# Antibody Fv substitutions against an EthD domain-containing protein

The target was an EthD domain-containing protein from Eubacteriales.

Target sequence: MVIFQIMYPYGEDRRFDIEYYLKSHLVNAKKLLGKACLKVEVTRGFKEFYQDTTPFFAFSARLVFENEETFFKAYTEDVDTFLMEDIPRFTDIAPVWQLEEIVYQETSI

Starting Fv, numbered sequentially along its heavy (H:) and light (L:) chains: VH: EVQLVESGGGLVQPGGSLRLSCAASGFWIILFRIHWVRQAPGKGLEWLGEINPYFGRTDYADSVKGRFTISADTSKNTAYLQMNSLRAEDTAVYYCARSSLFGGFGFFSYWGQGTLVTVSS VL: DIQMTQSPSSLSASVGDRVTITCRASQDISDGLAWYQQKPGKAPKLLIYSADTLRSGVPSRFSGSGSGTDFTLTISSLQPEDFATYYCQQYDSSPYTFGQGTKVEIK

All structures and binding effects were evaluated in silico rather than measured.

## Trial 1: H:Gly104 to Arg, L:Asp92 to Tyr

For H:Gly104 to Arg with L:Asp92 to Tyr, the model expected binding to rise, and the variant became the incumbent (the running best). In CDR-H3, H:Arg104 packed against target Phe72 (target residues carry no prefix), where glycine had made no steady contact. H:Phe105 gained Tyr75 and Asp80, while H:Trp28 lost Thr91. Neither L:Asp92 nor L:Tyr92, in CDR-L3, engaged the target, so the wider CDR-H3 footprint was the likelier cause.

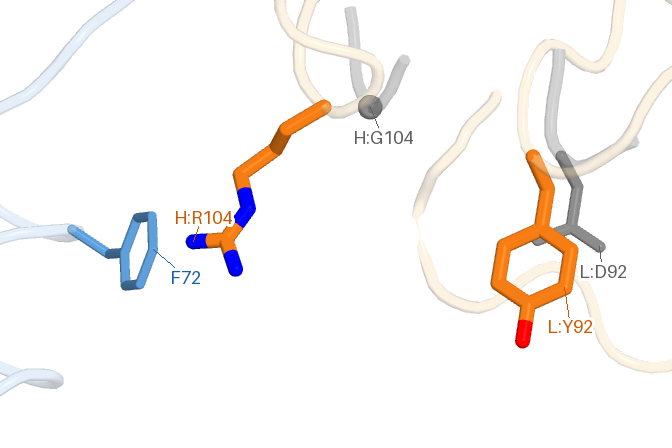
H:Gly104 to Arg and L:Asp92 to Tyr with Phe72, showing old side chains in gray, new ones in orange and target residues in blue. Here and below, any dashes link polar atoms that lie close in one sampled model; the text follows the consensus of the predictions, so the two can differ.

## Trial 2: H:Arg98 to Ala, L:Tyr49 to Arg

In our computational screen, H:Arg98 to Ala with L:Tyr49 to Arg was predicted to weaken binding sharply. Alanine removed the CDR-H3 salt bridge to Glu85. In the framework, L:Arg49 kept the tyrosine's packing on Glu77 and added a salt bridge to it. Neither this nor new Glu85 contacts from H:Val2 and H:Tyr110 apparently replaced the original charge pair.

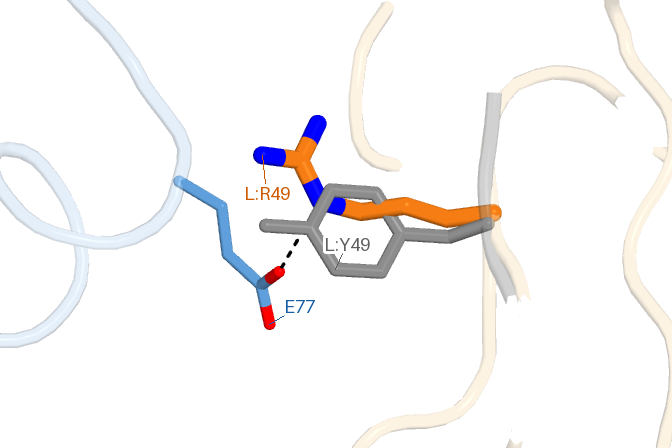
L:Tyr49 to Arg with Glu77.

## Trial 3: H:Phe102 to Leu, L:Gly32 to Ala

With H:Phe102 to Leu and L:Gly32 to Ala, predicted binding improved, and both were carried forward. H:Phe102 had packed on Phe72 and Tyr75; leucine kept only Tyr75. H:Arg104 now hydrogen-bonded to the backbone of both target residues, perhaps because its smaller neighbour left room. The CDR-L1 position made no steady contact before or after.

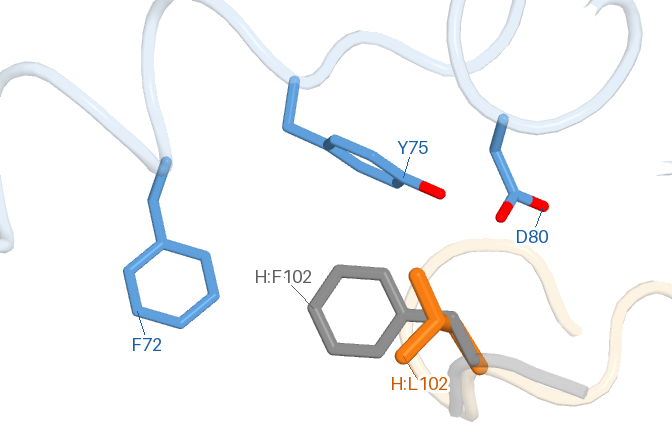
H:Phe102 to Leu with Phe72, Tyr75 and Asp80.

## Trial 4: H:Ile30 to Val, H:Leu102 to Arg

For H:Ile30 to Val with H:Leu102 to Arg, the model expected binding to fall. In CDR-H1, valine lost a marginal contact with Ala94. H:Arg102 packed on Phe72 instead of Tyr75, H:Arg104 lost both backbone hydrogen bonds, and H:Phe105 lost Tyr75. The second arginine may have displaced the first through crowding or like charge.

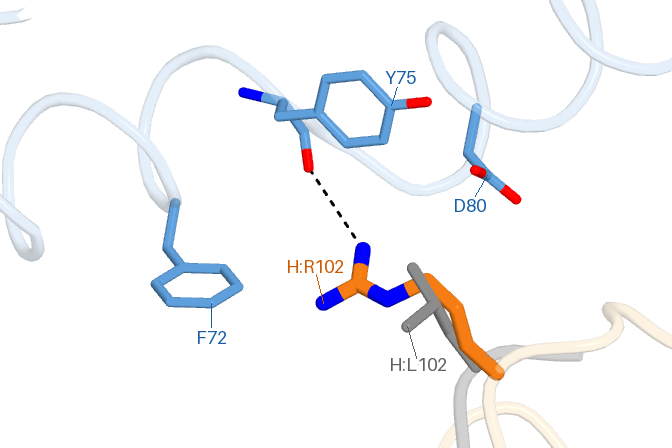
H:Leu102 to Arg with Phe72, Tyr75 and Asp80.

## Trial 5: H:Arg104 to Gly, H:Phe107 to Tyr

Our screen predicted that H:Arg104 to Gly with H:Phe107 to Tyr would weaken binding. H:Tyr107, in CDR-H3, retained packing on Glu77 and added a hydrogen bond to it. Restoring glycine, however, removed the bonds to the Phe72 and Tyr75 backbone, and H:Phe105 lost Tyr75 and Thr76. This was consistent with H:Arg104 anchoring the loop.

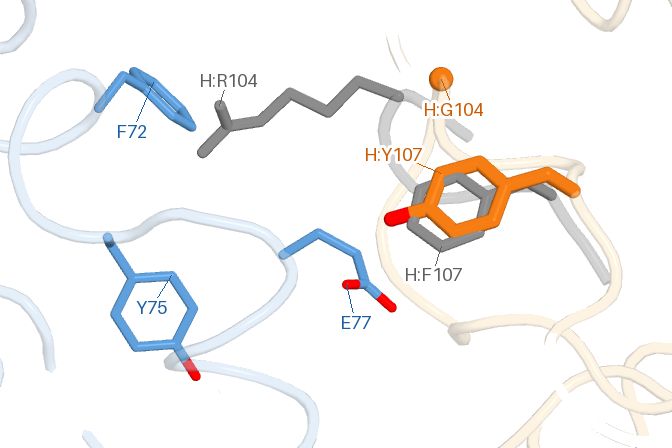
H:Phe107 to Tyr and H:Arg104 to Gly with Phe72, Tyr75 and Glu77.

## Trial 6: H:Phe32 to Tyr, H:Phe105 to Lys

After H:Phe32 to Tyr and H:Phe105 to Lys, predicted binding suffered severely. In the incumbent, H:Phe32 of CDR-H1 packed on Met84 and Glu85, and H:Phe105 spanned Tyr75, Thr76, Glu77 and Asp80. The variant could not be placed reliably on the target, so its contacts offered no explanation.

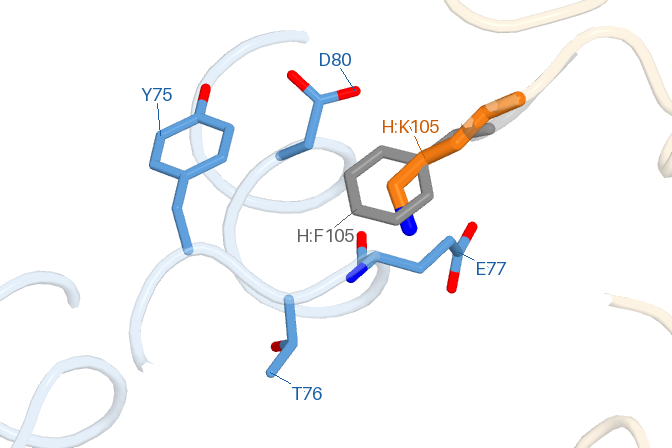
H:Phe105 to Lys, laid onto the earlier design's pose, with Tyr75, Thr76, Glu77 and Asp80.

## Trial 7: H:Ser100 to Arg, H:Phe105 to Ile

For H:Ser100 to Arg with H:Phe105 to Ile, the model expected binding to fall steeply. H:Ser100, in CDR-H3, had hydrogen-bonded to Asp80; arginine packed on that residue and bonded to the Tyr75 backbone instead. H:Ile105 held none of the ring's contacts. H:Trp28 also lost Ile93 and Ala94, and H:Leu31 lost Trp97, suggesting that the disturbance spread across the interface.

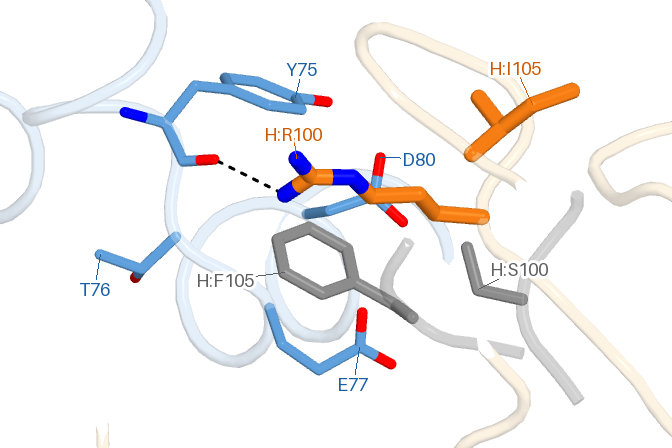
H:Ser100 to Arg and H:Phe105 to Ile with Tyr75, Thr76, Glu77 and Asp80.

## Trial 8: H:Trp28 to Thr, H:Ser100 to Lys

In the screen, H:Trp28 to Thr with H:Ser100 to Lys was predicted to weaken binding greatly. The CDR-H1 tryptophan had covered Ile87, Pro88, Asp92, Ile93 and Ala94, whereas threonine only grazed Pro88. H:Leu31 and H:Phe32 also lost packing. H:Lys100 formed salt bridges to Glu77 and Asp80 and a hydrogen bond to Thr81, but these apparently could not offset the lost hydrophobic surface.

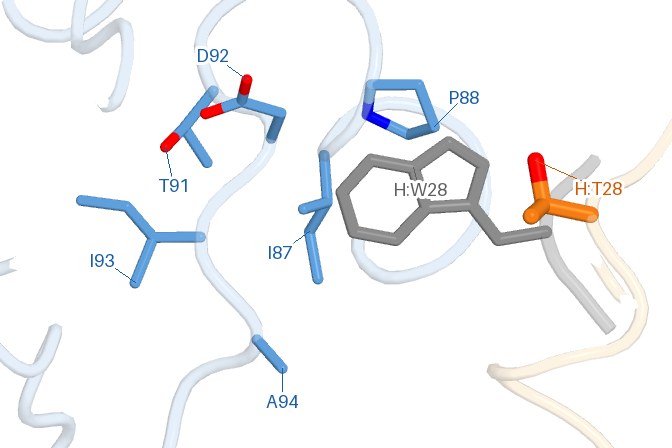
H:Trp28 to Thr with Ile87, Pro88, Thr91, Asp92, Ile93 and Ala94.

## Trial 9: H:Ser100 to Glu, H:Phe105 to Asn

With H:Ser100 to Glu and H:Phe105 to Asn, predicted binding suffered badly. The model found no dependable pose, so any explanation was tentative. Glutamate would bring negative charge to the position that had bonded to Asp80, and asparagine would offer little of the ring's packing surface.

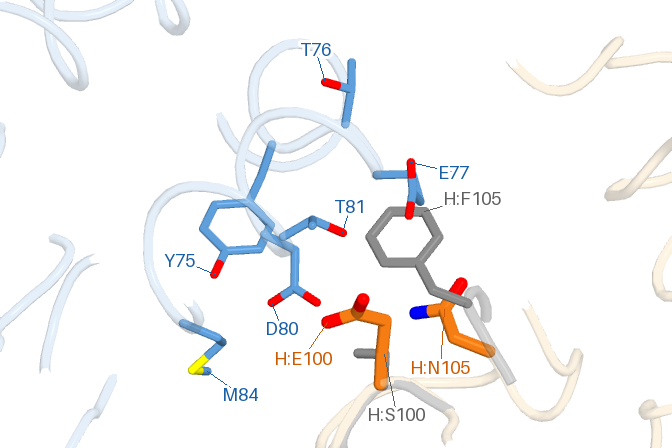
H:Phe105 to Asn and H:Ser100 to Glu, laid onto the earlier design's pose, with Tyr75, Thr76, Glu77, Asp80, Thr81 and Met84.

## Trial 10: H:Leu31 to Val, H:Tyr110 to Arg

For H:Leu31 to Val with H:Tyr110 to Arg, the model expected binding to hold, and the incumbent stayed. In CDR-H1, valine packed on Met84, Ile87 and Trp97 as leucine had, so a shorter aliphatic side chain seemed sufficient. In CDR-H3, H:Tyr110 had only brushed Glu85, and arginine made no steady contact despite its complementary charge.

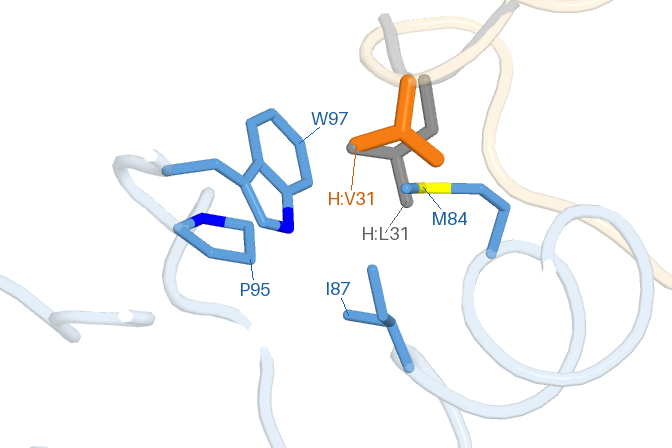
H:Leu31 to Val with Met84, Ile87, Pro95 and Trp97.

## Trial 11: H:Ile30 to Leu, H:Gly103 to Pro

Our screen predicted that H:Ile30 to Leu with H:Gly103 to Pro would strengthen binding, and this variant became the incumbent. H:Leu30 grazed Ala94 as isoleucine had, and neither H:Gly103 nor H:Pro103 engaged the target. H:Leu101 gained Met84, while H:Leu31 lost Met84 and Trp97. The contacts did not explain the gain, although proline may have stiffened CDR-H3 in a suitable shape.

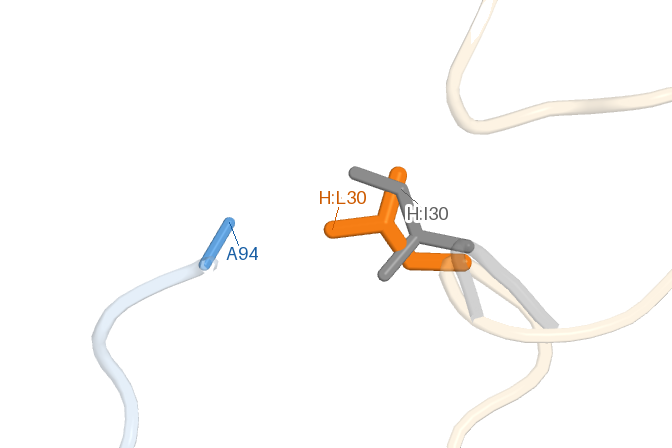
H:Ile30 to Leu with Ala94.

## Trial 12: H:Phe32 to Thr, H:Ser100 to Thr

After H:Phe32 to Thr and H:Ser100 to Thr, predicted binding suffered markedly. H:Thr32 lost the packing on Met84 and Glu85, probably being too short to reach their helix. H:Thr100 packed on Glu77 and Asp80 but, despite its hydroxyl, lacked serine's hydrogen bond. H:Phe105 also lost Tyr75 and Asp80. Either substitution could have contributed.

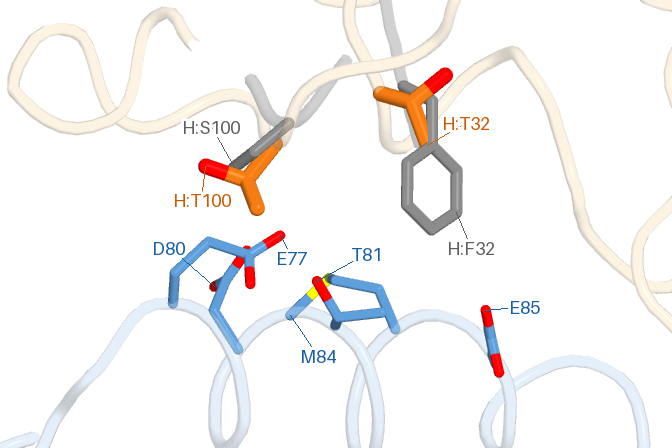
H:Ser100 to Thr and H:Phe32 to Thr with Glu77, Asp80, Thr81, Met84 and Glu85.

## Trial 13: H:Tyr54 to His, H:Arg98 to Trp

For H:Tyr54 to His with H:Arg98 to Trp, the model expected binding to fall sharply. In CDR-H2, histidine preserved both the hydrogen bond to the Pro95 backbone and the packing on Trp97. H:Trp98 gave up the salt bridge and only skimmed Thr81 and Glu85, while H:Phe32 lost Glu85. As in trial 2, the missing charge pair was the likelier cause.

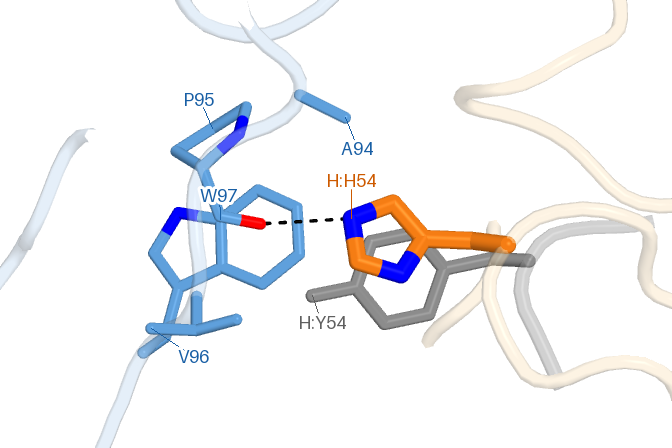
H:Tyr54 to His with Ala94, Pro95, Val96 and Trp97.

## Trial 14: H:Leu101 to Thr, H:Phe105 to Asp

In the screen, H:Leu101 to Thr with H:Phe105 to Asp was predicted to weaken binding substantially. H:Thr101 lost leucine's packing on Met84 and only brushed Asp80. H:Asp105 retained just Glu77, a like-charged partner. The hydrogen bonds from H:Ser100 to Asp80 and H:Arg104 to Tyr75 also disappeared. Lost hydrophobic packing and charge repulsion plausibly combined.

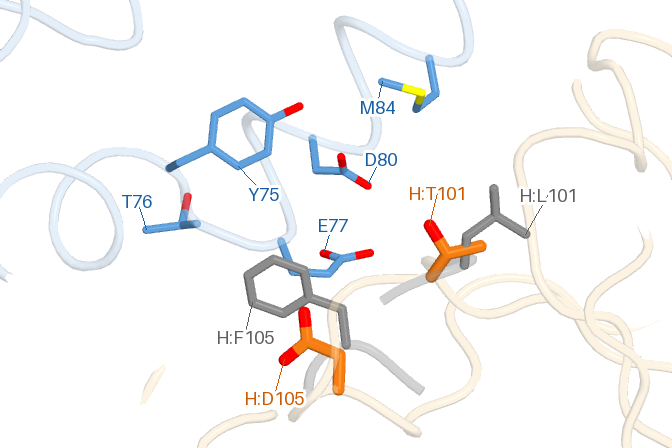
H:Phe105 to Asp and H:Leu101 to Thr with Tyr75, Thr76, Glu77, Asp80 and Met84.

## Trial 15: H:Leu31 to Val, H:Phe105 to Thr

With H:Leu31 to Val and H:Phe105 to Thr, predicted binding declined. H:Val31 packed on Met84, Ile87 and Trp97, where the incumbent's leucine met only Ile87. H:Thr105 kept only Glu77, H:Leu101 lost Met84, and H:Arg104 lost its bond to Tyr75. Since valine had been tolerated in trial 10, removal of the ring probably accounted for the decline.

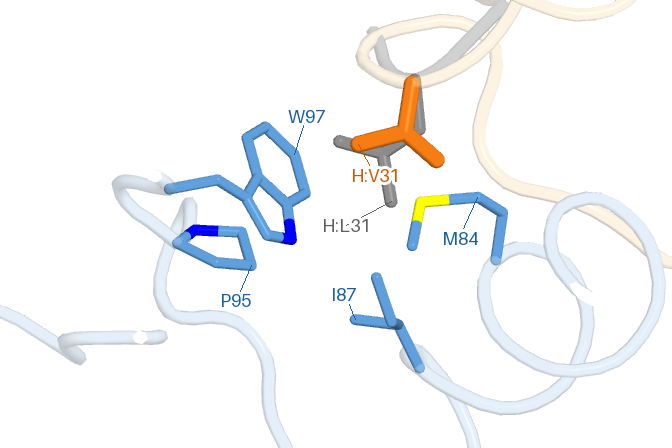
H:Leu31 to Val with Met84, Ile87, Pro95 and Trp97.

## Trial 16: H:Phe32 to Trp, H:Phe105 to Leu

For H:Phe32 to Trp with H:Phe105 to Leu, the model expected binding to hold, and neither was adopted. H:Trp32 kept Met84 and Glu85 and added Thr81. H:Leu105 retained Glu77 and Asp80 but lost Tyr75 and Thr76. Unlike isoleucine in trial 7, leucine preserved part of the ring's packing, though a gain from tryptophan may have masked a cost.

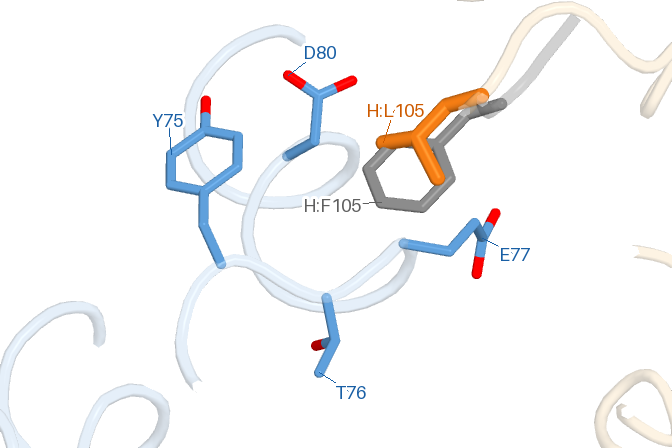
H:Phe105 to Leu with Tyr75, Thr76, Glu77 and Asp80.

## Trial 17: H:Leu30 to Glu, H:Phe32 to Leu

Our screen predicted that H:Leu30 to Glu with H:Phe32 to Leu would weaken binding greatly. H:Glu30 packed on Ala94, which leucine had only grazed, and H:Leu32 kept Met84 but lost Glu85. H:Trp28 gained a hydrogen bond to the Thr91 backbone but lost Ile87, Ile93 and Ala94, suggesting that CDR-H1 had slipped from its hydrophobic patch.

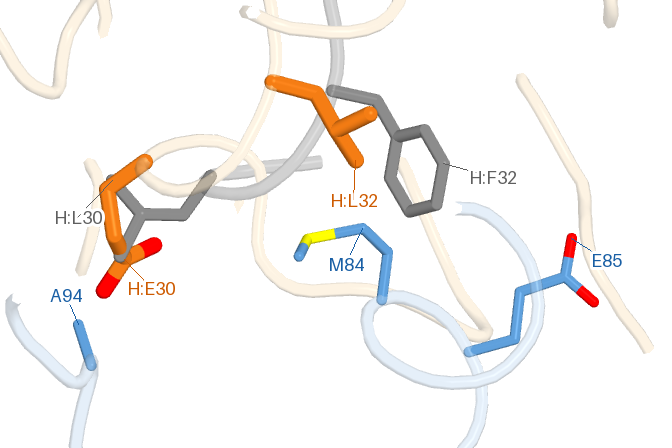
H:Phe32 to Leu and H:Leu30 to Glu with Met84, Glu85 and Ala94.

## Trial 18: H:Ser100 to Asn, H:Phe107 to Asn

With H:Ser100 to Asn and H:Phe107 to Asn, predicted binding was essentially unaffected, and the incumbent stayed. H:Asn100 kept the hydrogen bond to Asp80 and added one to Thr81. H:Asn107 exchanged packing on Glu77 for a hydrogen bond to it. Neutral amide donors thus appeared compatible with this acidic helix face.

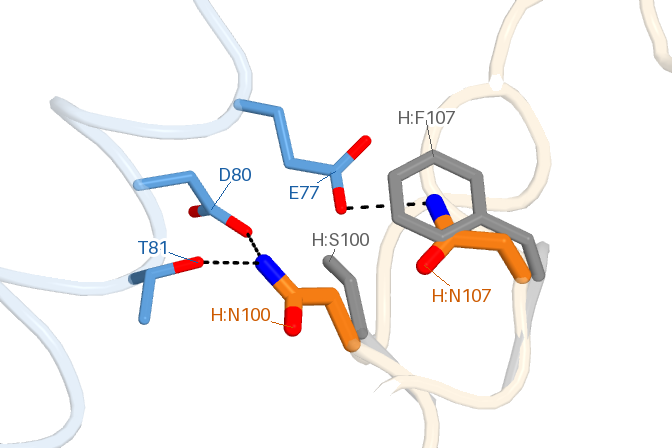
H:Ser100 to Asn and H:Phe107 to Asn with Glu77, Asp80 and Thr81.

## Final design and target preferences

The best design came from trial 11 and carried H:Leu30, H:Leu102, H:Pro103, H:Arg104, L:Ala32 and L:Tyr92. It was predicted to bind far better than the starting Fv, with a confidently modelled interface.

Final sequence: VH: EVQLVESGGGLVQPGGSLRLSCAASGFWILLFRIHWVRQAPGKGLEWLGEINPYFGRTDYADSVKGRFTISADTSKNTAYLQMNSLRAEDTAVYYCARSSLLPRFGFFSYWGQGTLVTVSS VL: DIQMTQSPSSLSASVGDRVTITCRASQDISDALAWYQQKPGKAPKLLIYSADTLRSGVPSRFSGSGSGTDFTLTISSLQPEDFATYYCQQYYSSPYTFGQGTKVEIK

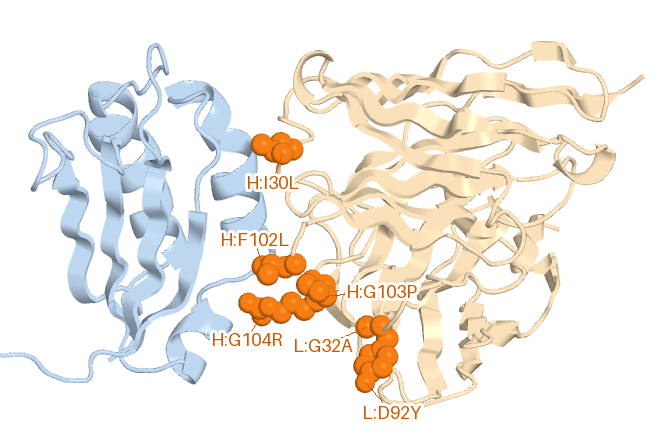
The whole final complex, with the target in pale blue, the binder in pale orange and side chains that differ from the start as orange spheres.

Because substitutions came in pairs, single-position preferences remained inferences. The predictions favored large aromatics on the patch from Ile87 to Ala94 (H:Trp28) and against Met84 and Glu85 (H:Phe32, or tryptophan). They favored aliphatic packing on Ile87 (H:Leu31, or valine) and Met84 (H:Leu101), and a hydrogen-bonding ring at Pro95 and Trp97 (H:Tyr54).

Along the acidic helix, they favored H:Arg98 paired with Glu85, a compact neutral donor to Asp80 (H:Ser100, or asparagine), and H:Phe105 spanning Tyr75 to Asp80, where only leucine was a tolerated replacement. Glu77 was covered by L:Tyr49 and H:Phe107, the latter replaceable by asparagine. At the Phe72 and Tyr75 backbone, they favored H:Arg104 alongside H:Leu102 and H:Pro103.

The predictions disfavored removing H:Arg98 or H:Arg104, shrinking H:Trp28 or H:Phe32, replacing H:Ser100 with charged residues or threonine, and making H:Phe105 polar. Although the site was acidic, no variant that added a salt bridge while giving up an established anchor improved predicted binding.